The binder in this record covers a patch where helix and loop meet on the DUF5751 domain-containing protein from the archaeon *Metallosphaera hakonensis*. The patch is mixed in character: aromatic and greasy side chains lie in its middle, with a histidine, a serine and an arginine around them, and a short proline-containing loop closes one side.

Target sequence: MESLIVSANRIDRLILEQIKEELESTGISTITMTEIIHISLFAYNWSKNAFNASFIMEKLTNKLSNFPVSMIIVLFSPTMEYNGYYPECIKRDNIVLFSLGNIRKRYDGLNFIDEVRDRILDYTKKGDVCSNFP

The binder is a nanobody, a single antibody domain that reaches its target mainly through three loops, CDR1, CDR2 and CDR3. Residues in both chains are numbered sequentially along the sequences shown.

Starting nanobody: DVQLQESGGGSVQAGGSLTLSCTASGLTVEYTSMGWYRQAPGKERELIATINSEGDAEYKDSVQGRFIITRDNTGDNTKSTVTLQMNRLKPEDTAVYYCNTFNFIYEENTWGQGTRVTVSS

This is the structural model for those sequences.
């Protein structure tokens, strides 16, 4: 199984490296890419204090279609809102989008990178823990 | 601590031009987008132009083609100056203009105090 792990926008590169190492230790071959889309403040809603997840997913779909991998894991550093709620992840086809901001808001005081890793591993095993984006 | 210094603004006849400037210090430049918002009397504050740390700009449709945002990063990843060149100004551009910084990693932001622009018909 080969996966692409990417950052949508600027994130701490150590997060990508640690997640790559953990996925590979479970037998998942990974490729990494960084900062693959432009994140615009026009997608930010000040009344909800979050970016519009639908806007982000559409940009990702346009950029990442036709990559020859079984799974694409995308990390998005800020908070995202989708249809009135704040999911930790949403998915479309083989693209799963994780919001580090939404994970951070639900999690306080423990190792943040471990929490992100655990959620990604759970997705790779179960595949149905994220909200569908049609 | 992020500090903003705004300058520019004033009064101009319709069709004229103005330049606004905003210098931000105390940044992590690579994590920070900057932008200009405006608020006309009785209206909500609206984003009109934004620019990321790489210099990629975006505009609200109502100012596209008339306003130009640019950014100059200095201070070893700690300081940016953003300029808004406003051309072919219209009376409906009359507003208080606010500079904003937004750190995408920690979702922290800072607002300028506002710069009044008045466009007479």
């Amino acid at each position: 199984m080969e996966s692409l792990i990417v950052s949508a926008n600027r994130i701490d590169r150590l997060i990508l490296e640690q997640i790559k190492e953990e996925l590979e230790s479970t037998g998942i071959s990974t490729i990494t890419m960084t900062e693959i889309i432009h994140i615009s403040l026009f997608a930010y809603n000040w009344s909800k204090n979050a970016f519009n997840a639908s806007f982000i997913m559409e940009k990702l779909t346009n950029k990442l279609s036709n990559f020859p991998v079984s799974m694409i894991i995308v990390l998005f550093s800020p908070t995202m809102e989708y249809n009135g709620y704040y999911p930790e992840c949403i998915k479309r086809d083989n693209i799963v989008l994780f919001s580090l901001g939404n994970i951070r808001k639900r999690y306080d005081g423990l190792n943040f990178i471990d929490e992100v890793r655990d959620r990604i591993l759970d997705y790779t095993k179960k595949g149905d823990v994220c909200s569908n984006f049609p | 601590d992020v500090q903003l210094q705004e300058s520019g603004g004033g009064s101009v006849q319709a069709g004229g031009s103005l330049t606004l400037s905003c210098t931000a210090s105390g940044l992590t430049v690579e994590y920070t987008s900057m932008g200009w918002y405006r608020q006309a009397p009785g209206k909500e504050r609206e984003l009109i132009a934004t620019i990321n740390s790489e210099g990629d700009a975006e505009y609200k449709d109502s100012v596209q083609g008339r306003f130009i945002i640019t950014r100059d990063n200095t201070g070893d990843n700690t300081k940016s100056t953003v300029t808004l060149q406003m051309n072919r100004l219209k009376p409906e551009d009359t507003a208080v203009y606010y500079c904003n910084t937004f750190n995408f990693i920690y979702e922290e932001n800072t607002w300028g105090q506002g710069t009044r622009v008045t466009v007479s018909s």

Everything here, structures and outcomes alike, is computed by a model that judges the interface; nothing has been measured.

In the starting model, CDR3 supplies Phe102, which sits among the target's Leu41, Tyr44, Trp46 and Phe51, while Phe104 and Glu107 reach toward Ile39, Phe51 and the loop of Ser77, Pro78 and Thr79. CDR2 runs along Leu41, Phe42 and His38. CDR1 approaches the target's Arg10 with Glu30 and Tyr31. Each variant below is built on the incumbent, the best design at that moment, which at the outset is the starting nanobody.

The first variant is E58D, in CDR2. It is predicted to stabilize the complex, and it becomes the incumbent. Glu58 hydrogen-bonds to the target's His38 and Ser40 and lies against His38 and Phe42. Asp58 keeps the bond to His38 and now rests on Ser40 and Phe42. Elsewhere, the binder's Ile105 gains contact with Ile11, while Glu30 loses its salt bridge with Arg10. The mutation keeps the negative charge and shortens the side chain, so a plausible reading is that the shorter acid fits this spot better, though the contacts alone do not prove it.

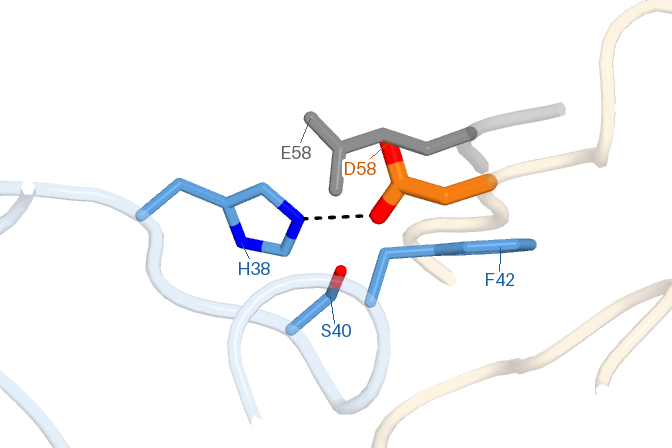
E58D in close-up, with the old side chain in gray, the new one in orange and the target's His38, Ser40 and Phe42 in blue. These views use one predicted model apiece and draw its polar contacts as dashes; only those that persist from model to model count as bonds in the text.

Next comes F102I, in CDR3. The model predicts that it strongly destabilizes the complex, so the incumbent stays. Phe102 touches Leu41, Tyr44, Trp46 and Phe51 of the target; Ile102 reaches only Leu41 and Tyr44. The binder's Asn100 picks up contact with Trp46, but Ile105 lets go of Ile11. Isoleucine is smaller and has no ring, which probably leaves this aromatic pocket underfilled.

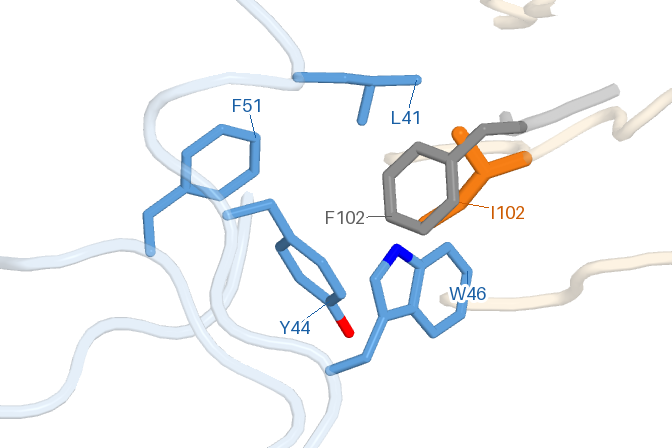
F102I in close-up, with the target's Leu41, Tyr44, Trp46 and Phe51.

F102W tries a larger ring at the same position, and it too is predicted to destabilize the complex, though less severely. Trp102 also keeps Leu41 and Tyr44 and loses Trp46 and Phe51. Around it, the binder's Tyr37 gives up its hydrogen bond to the target's Trp46, and Trp111 moves out of contact with that residue. The likely problem is bulk: the ring is retained, but it seems too big to sit here without disturbing its neighbors.

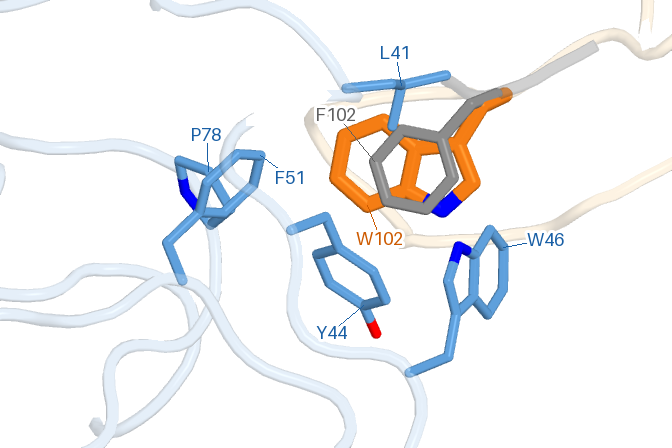
F102W in close-up, with the target's Leu41, Tyr44, Trp46, Phe51 and Pro78.

In CDR1, the variant Y31L is predicted to destabilize the complex. The contacts would not suggest it, since Leu31 still lies against the target's Arg10 as Tyr31 does, and Glu30 next door even regains its salt bridge with that arginine. Leucine lacks both the ring and the hydroxyl of tyrosine, and either loss could matter; this variant cannot separate them.

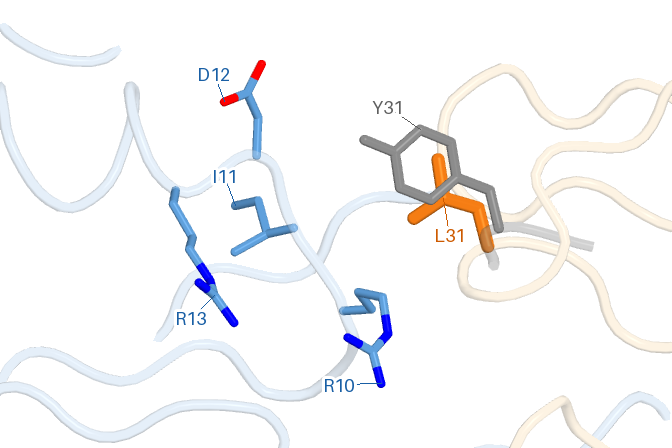
Y31L in close-up, with the target's Arg10, Ile11, Asp12 and Arg13.

Y106L, in CDR3, is likewise predicted to destabilize the complex. Tyr106 only grazes the target's Arg104, and Leu106 has no steady contact at all. The larger changes are at a distance: Phe102 loses Trp46 and Ile105 loses Ile11, while Glu30 gains contact with Arg10. Perhaps the bulky tyrosine helps hold the CDR3 loop in shape, but that is an inference from its neighbors' losses.

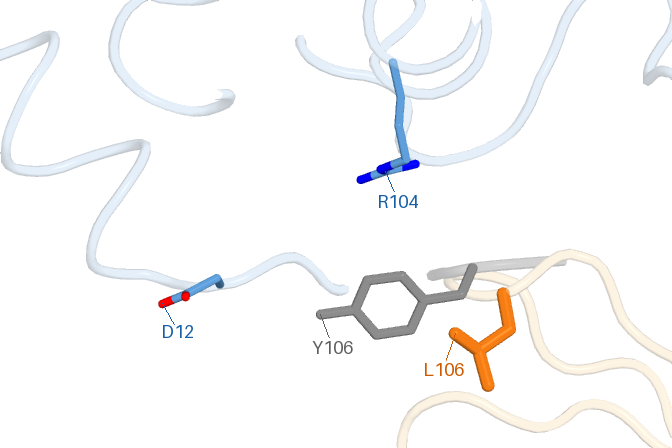
Y106L in close-up, with the target's Asp12 and Arg104.

With S33V, in CDR1, the complex is again predicted to be destabilized. Ser33 makes only light contact with the target's Leu41, and Val33 presses against it more fully. More greasy contact would ordinarily be expected to help, so the contacts do not explain this result.

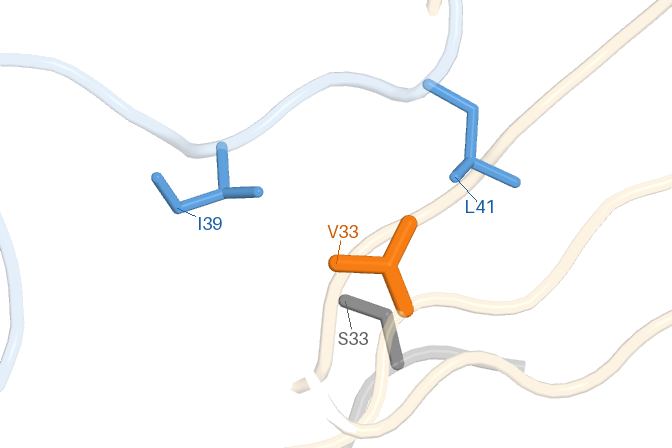
S33V in close-up, with the target's Ile39 and Leu41.

F104R, in CDR3, is predicted to leave stability about unchanged, and the incumbent is kept. Phe104 lies against the target's Phe51 and Pro78. Arg104 of the binder gives up both, settles on Asn9 and hydrogen-bonds through its side chain to the backbone of Ile39. Away from the mutation, Glu30 gains contact with Arg10, and the binder's Glu54 is no longer close to the like-charged Glu35 of the target. Polar contacts appear to compensate for the lost greasy ones.

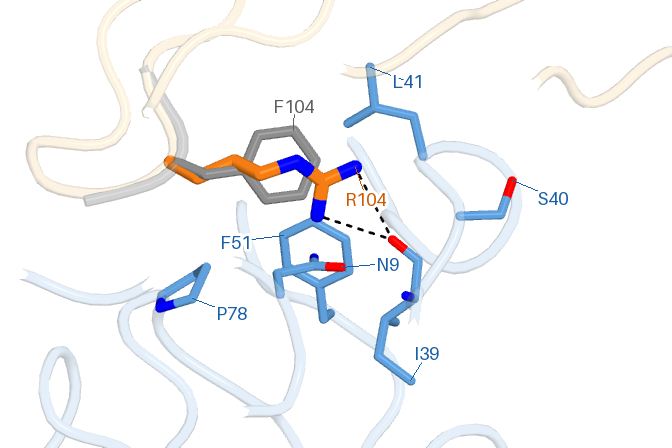
F104R in close-up, with the target's Asn9, Ile39, Ser40, Leu41, Phe51 and Pro78.

The variant E30K reverses a charge in CDR1, and it is predicted to destabilize the complex. In the incumbent, the backbone of Glu30 hydrogen-bonds to the target's Arg10; Lys30 keeps only a faint touch. Tyr31 gains Ile11 and Phe104 gains Ile39, but Ile105 loses Ile11, and both Tyr37 and Trp111 lose contacts with Trp46. Placing a positive lysine beside a positive arginine probably causes repulsion where glutamate offers attraction.

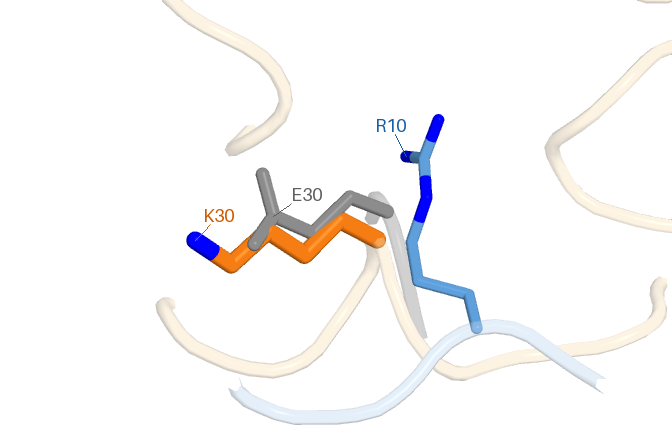
E30K in close-up, with the target's Arg10.

F102Y returns to the aromatic pocket. It is predicted to stabilize the complex, and the incumbent now carries E58D/F102Y. Tyr102 stays against Leu41, Tyr44 and Phe51 but drops Trp46. In the same model, the backbone of Phe104 gains a hydrogen bond to Ser77, and Glu54 no longer sits near Glu35. Tyrosine keeps a ring of phenylalanine's size and adds a hydroxyl, whose polarity may suit the pocket's edge, although no hydrogen bond from it is seen.

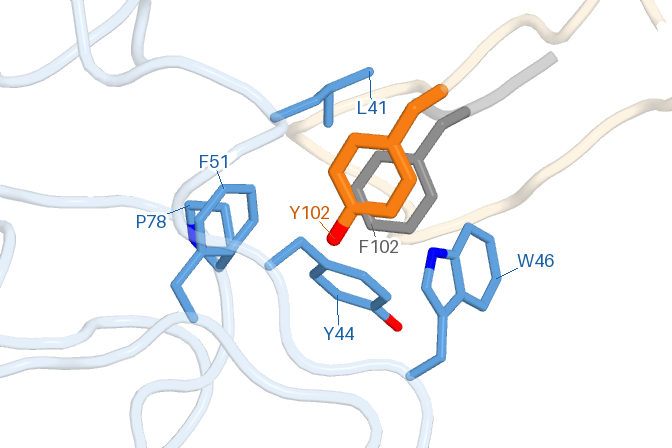
F102Y in close-up, with the target's Leu41, Tyr44, Trp46, Phe51 and Pro78.

F104H is predicted to leave stability about unchanged, so it is not carried forward. His104 preserves what Phe104 has, namely contact with Asn9, Phe51 and Pro78 and the backbone hydrogen bond to Ser77, and adds a hydrogen bond to Asn9. The extra bond may be offset by the cost of burying a more polar ring.

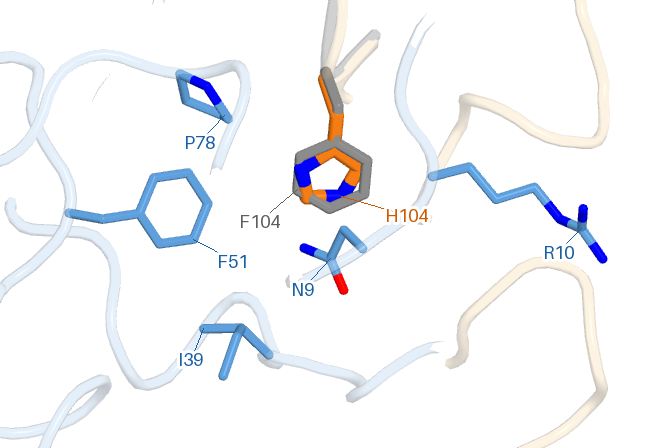
F104H in close-up, with the target's Asn9, Arg10, Ile39, Phe51 and Pro78.

T50L, in CDR2, is predicted to strongly destabilize the complex. Thr50 nestles against the target's Leu41 and Phe42. For Leu50 the model finds no placement it trusts, so there are no new contacts to interpret. Leucine is larger than threonine, and there may simply be no room for it.

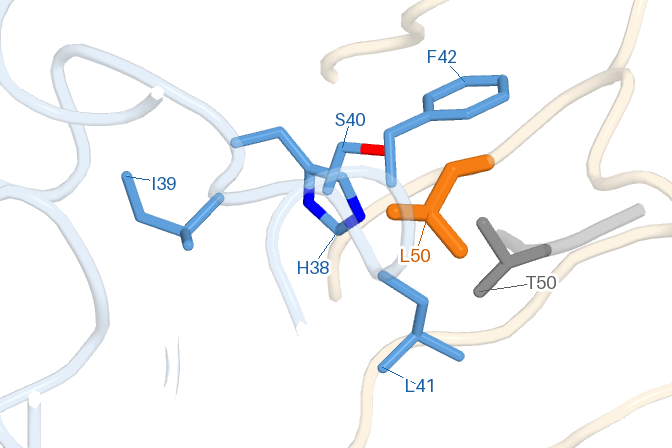
T50L in close-up, with the target's His38, Ile39, Ser40, Leu41 and Phe42.

Y102R puts a charge into the aromatic pocket, and the model expects it to strongly destabilize the complex. Tyr102 rests on Leu41, Tyr44 and Phe51; with Arg102, the predicted arrangement is again too uncertain to read. A long, charged side chain without a ring is likely a poor substitute among these greasy neighbors.

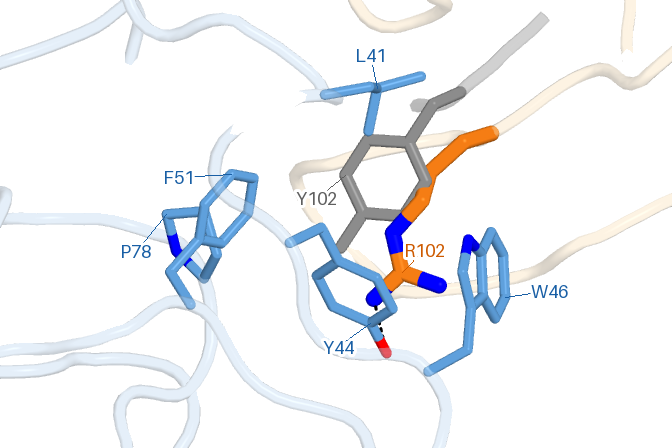
Y102R in close-up, with the target's Leu41, Tyr44, Trp46, Phe51 and Pro78.

Y31F removes only the hydroxyl from Tyr31, and it is predicted to destabilize the complex. Phe31 still lies against Arg10, and the one loss noted is Ile105's contact with Ile11. Because the ring remains, the hydroxyl itself seems to matter, perhaps through its polarity near the charged arginine. No hydrogen bond is seen to confirm this.

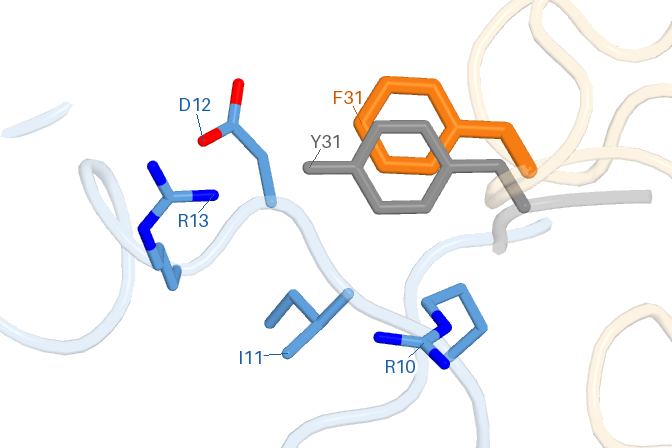
Y31F in close-up, with the target's Arg10, Ile11, Asp12 and Arg13.

Y59L, in CDR2, is predicted to make no real difference to stability, and the incumbent stands. Tyr59 brushes the target's Phe42, and Leu59 does no more. With so little contact before or after, a neutral result is unsurprising.

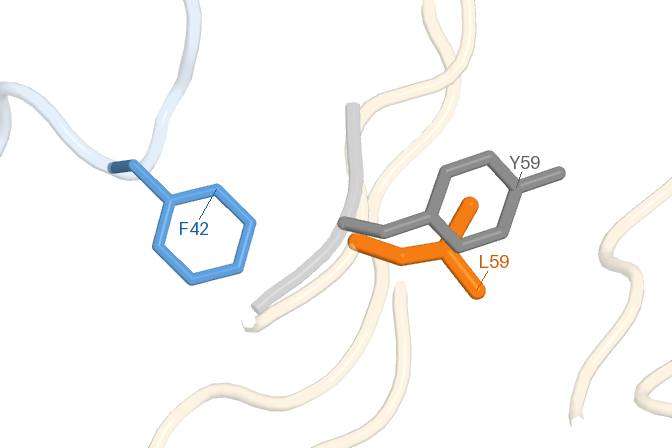
Y59L in close-up, with the target's Phe42.

E107G strips away a side chain in CDR3, and it is predicted to strongly destabilize the complex. Glu107 lies against Pro78 and Thr79, and its side chain hydrogen-bonds to both the side chain and the backbone of Thr79. Gly107 has only a backbone hydrogen bond to Asn49. New contacts form elsewhere, including a hydrogen bond from Asn109 to Tyr44, but Tyr37 loses its bond to Trp46, Asn52 its bond to His38, and Asp58 its contact with Ser40. Glycine has no side chain to replace the lost bonds, which probably accounts for much of the damage.

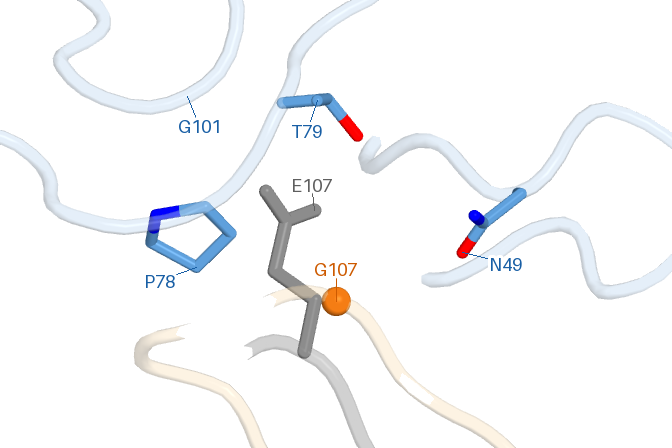
E107G in close-up, with the target's Asn49, Pro78, Thr79 and Gly101.

The best design overall is therefore the incumbent carrying E58D/F102Y, predicted to bind far better than the starting nanobody.

Final nanobody: DVQLQESGGGSVQAGGSLTLSCTASGLTVEYTSMGWYRQAPGKERELIATINSEGDADYKDSVQGRFIITRDNTGDNTKSTVTLQMNRLKPEDTAVYYCNTYNFIYEENTWGQGTRVTVSS

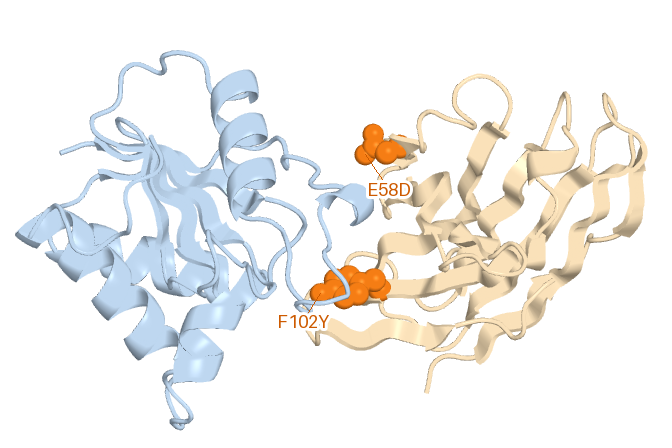
The whole final complex, with the target in pale blue, the binder in pale orange and the side chains that differ from the start as orange spheres.

For this target, the predictions favor a binder that fills the pocket of Leu41, Tyr44 and Phe51 from position 102 with a single aromatic ring. Tyrosine is preferred to phenylalanine there, while isoleucine, tryptophan and arginine all fare worse. Position 107 wants a side chain that can hydrogen-bond to Thr79, as glutamate does, and bare glycine is to be avoided. Beside His38 and Ser40, position 58 favors a short acid, aspartate over glutamate. Near Arg10, glutamate at 30 is preferred to a positive lysine, and tyrosine at 31 to leucine or phenylalanine. Position 50, against Leu41 and Phe42, favors small threonine over leucine, and position 33 favors serine over valine for reasons the contacts leave open. Tyrosine at 106 also seems worth keeping despite its slight contact with the target. Positions 104 and 59 look more tolerant: phenylalanine, arginine and histidine score alike at the first, tyrosine and leucine at the second.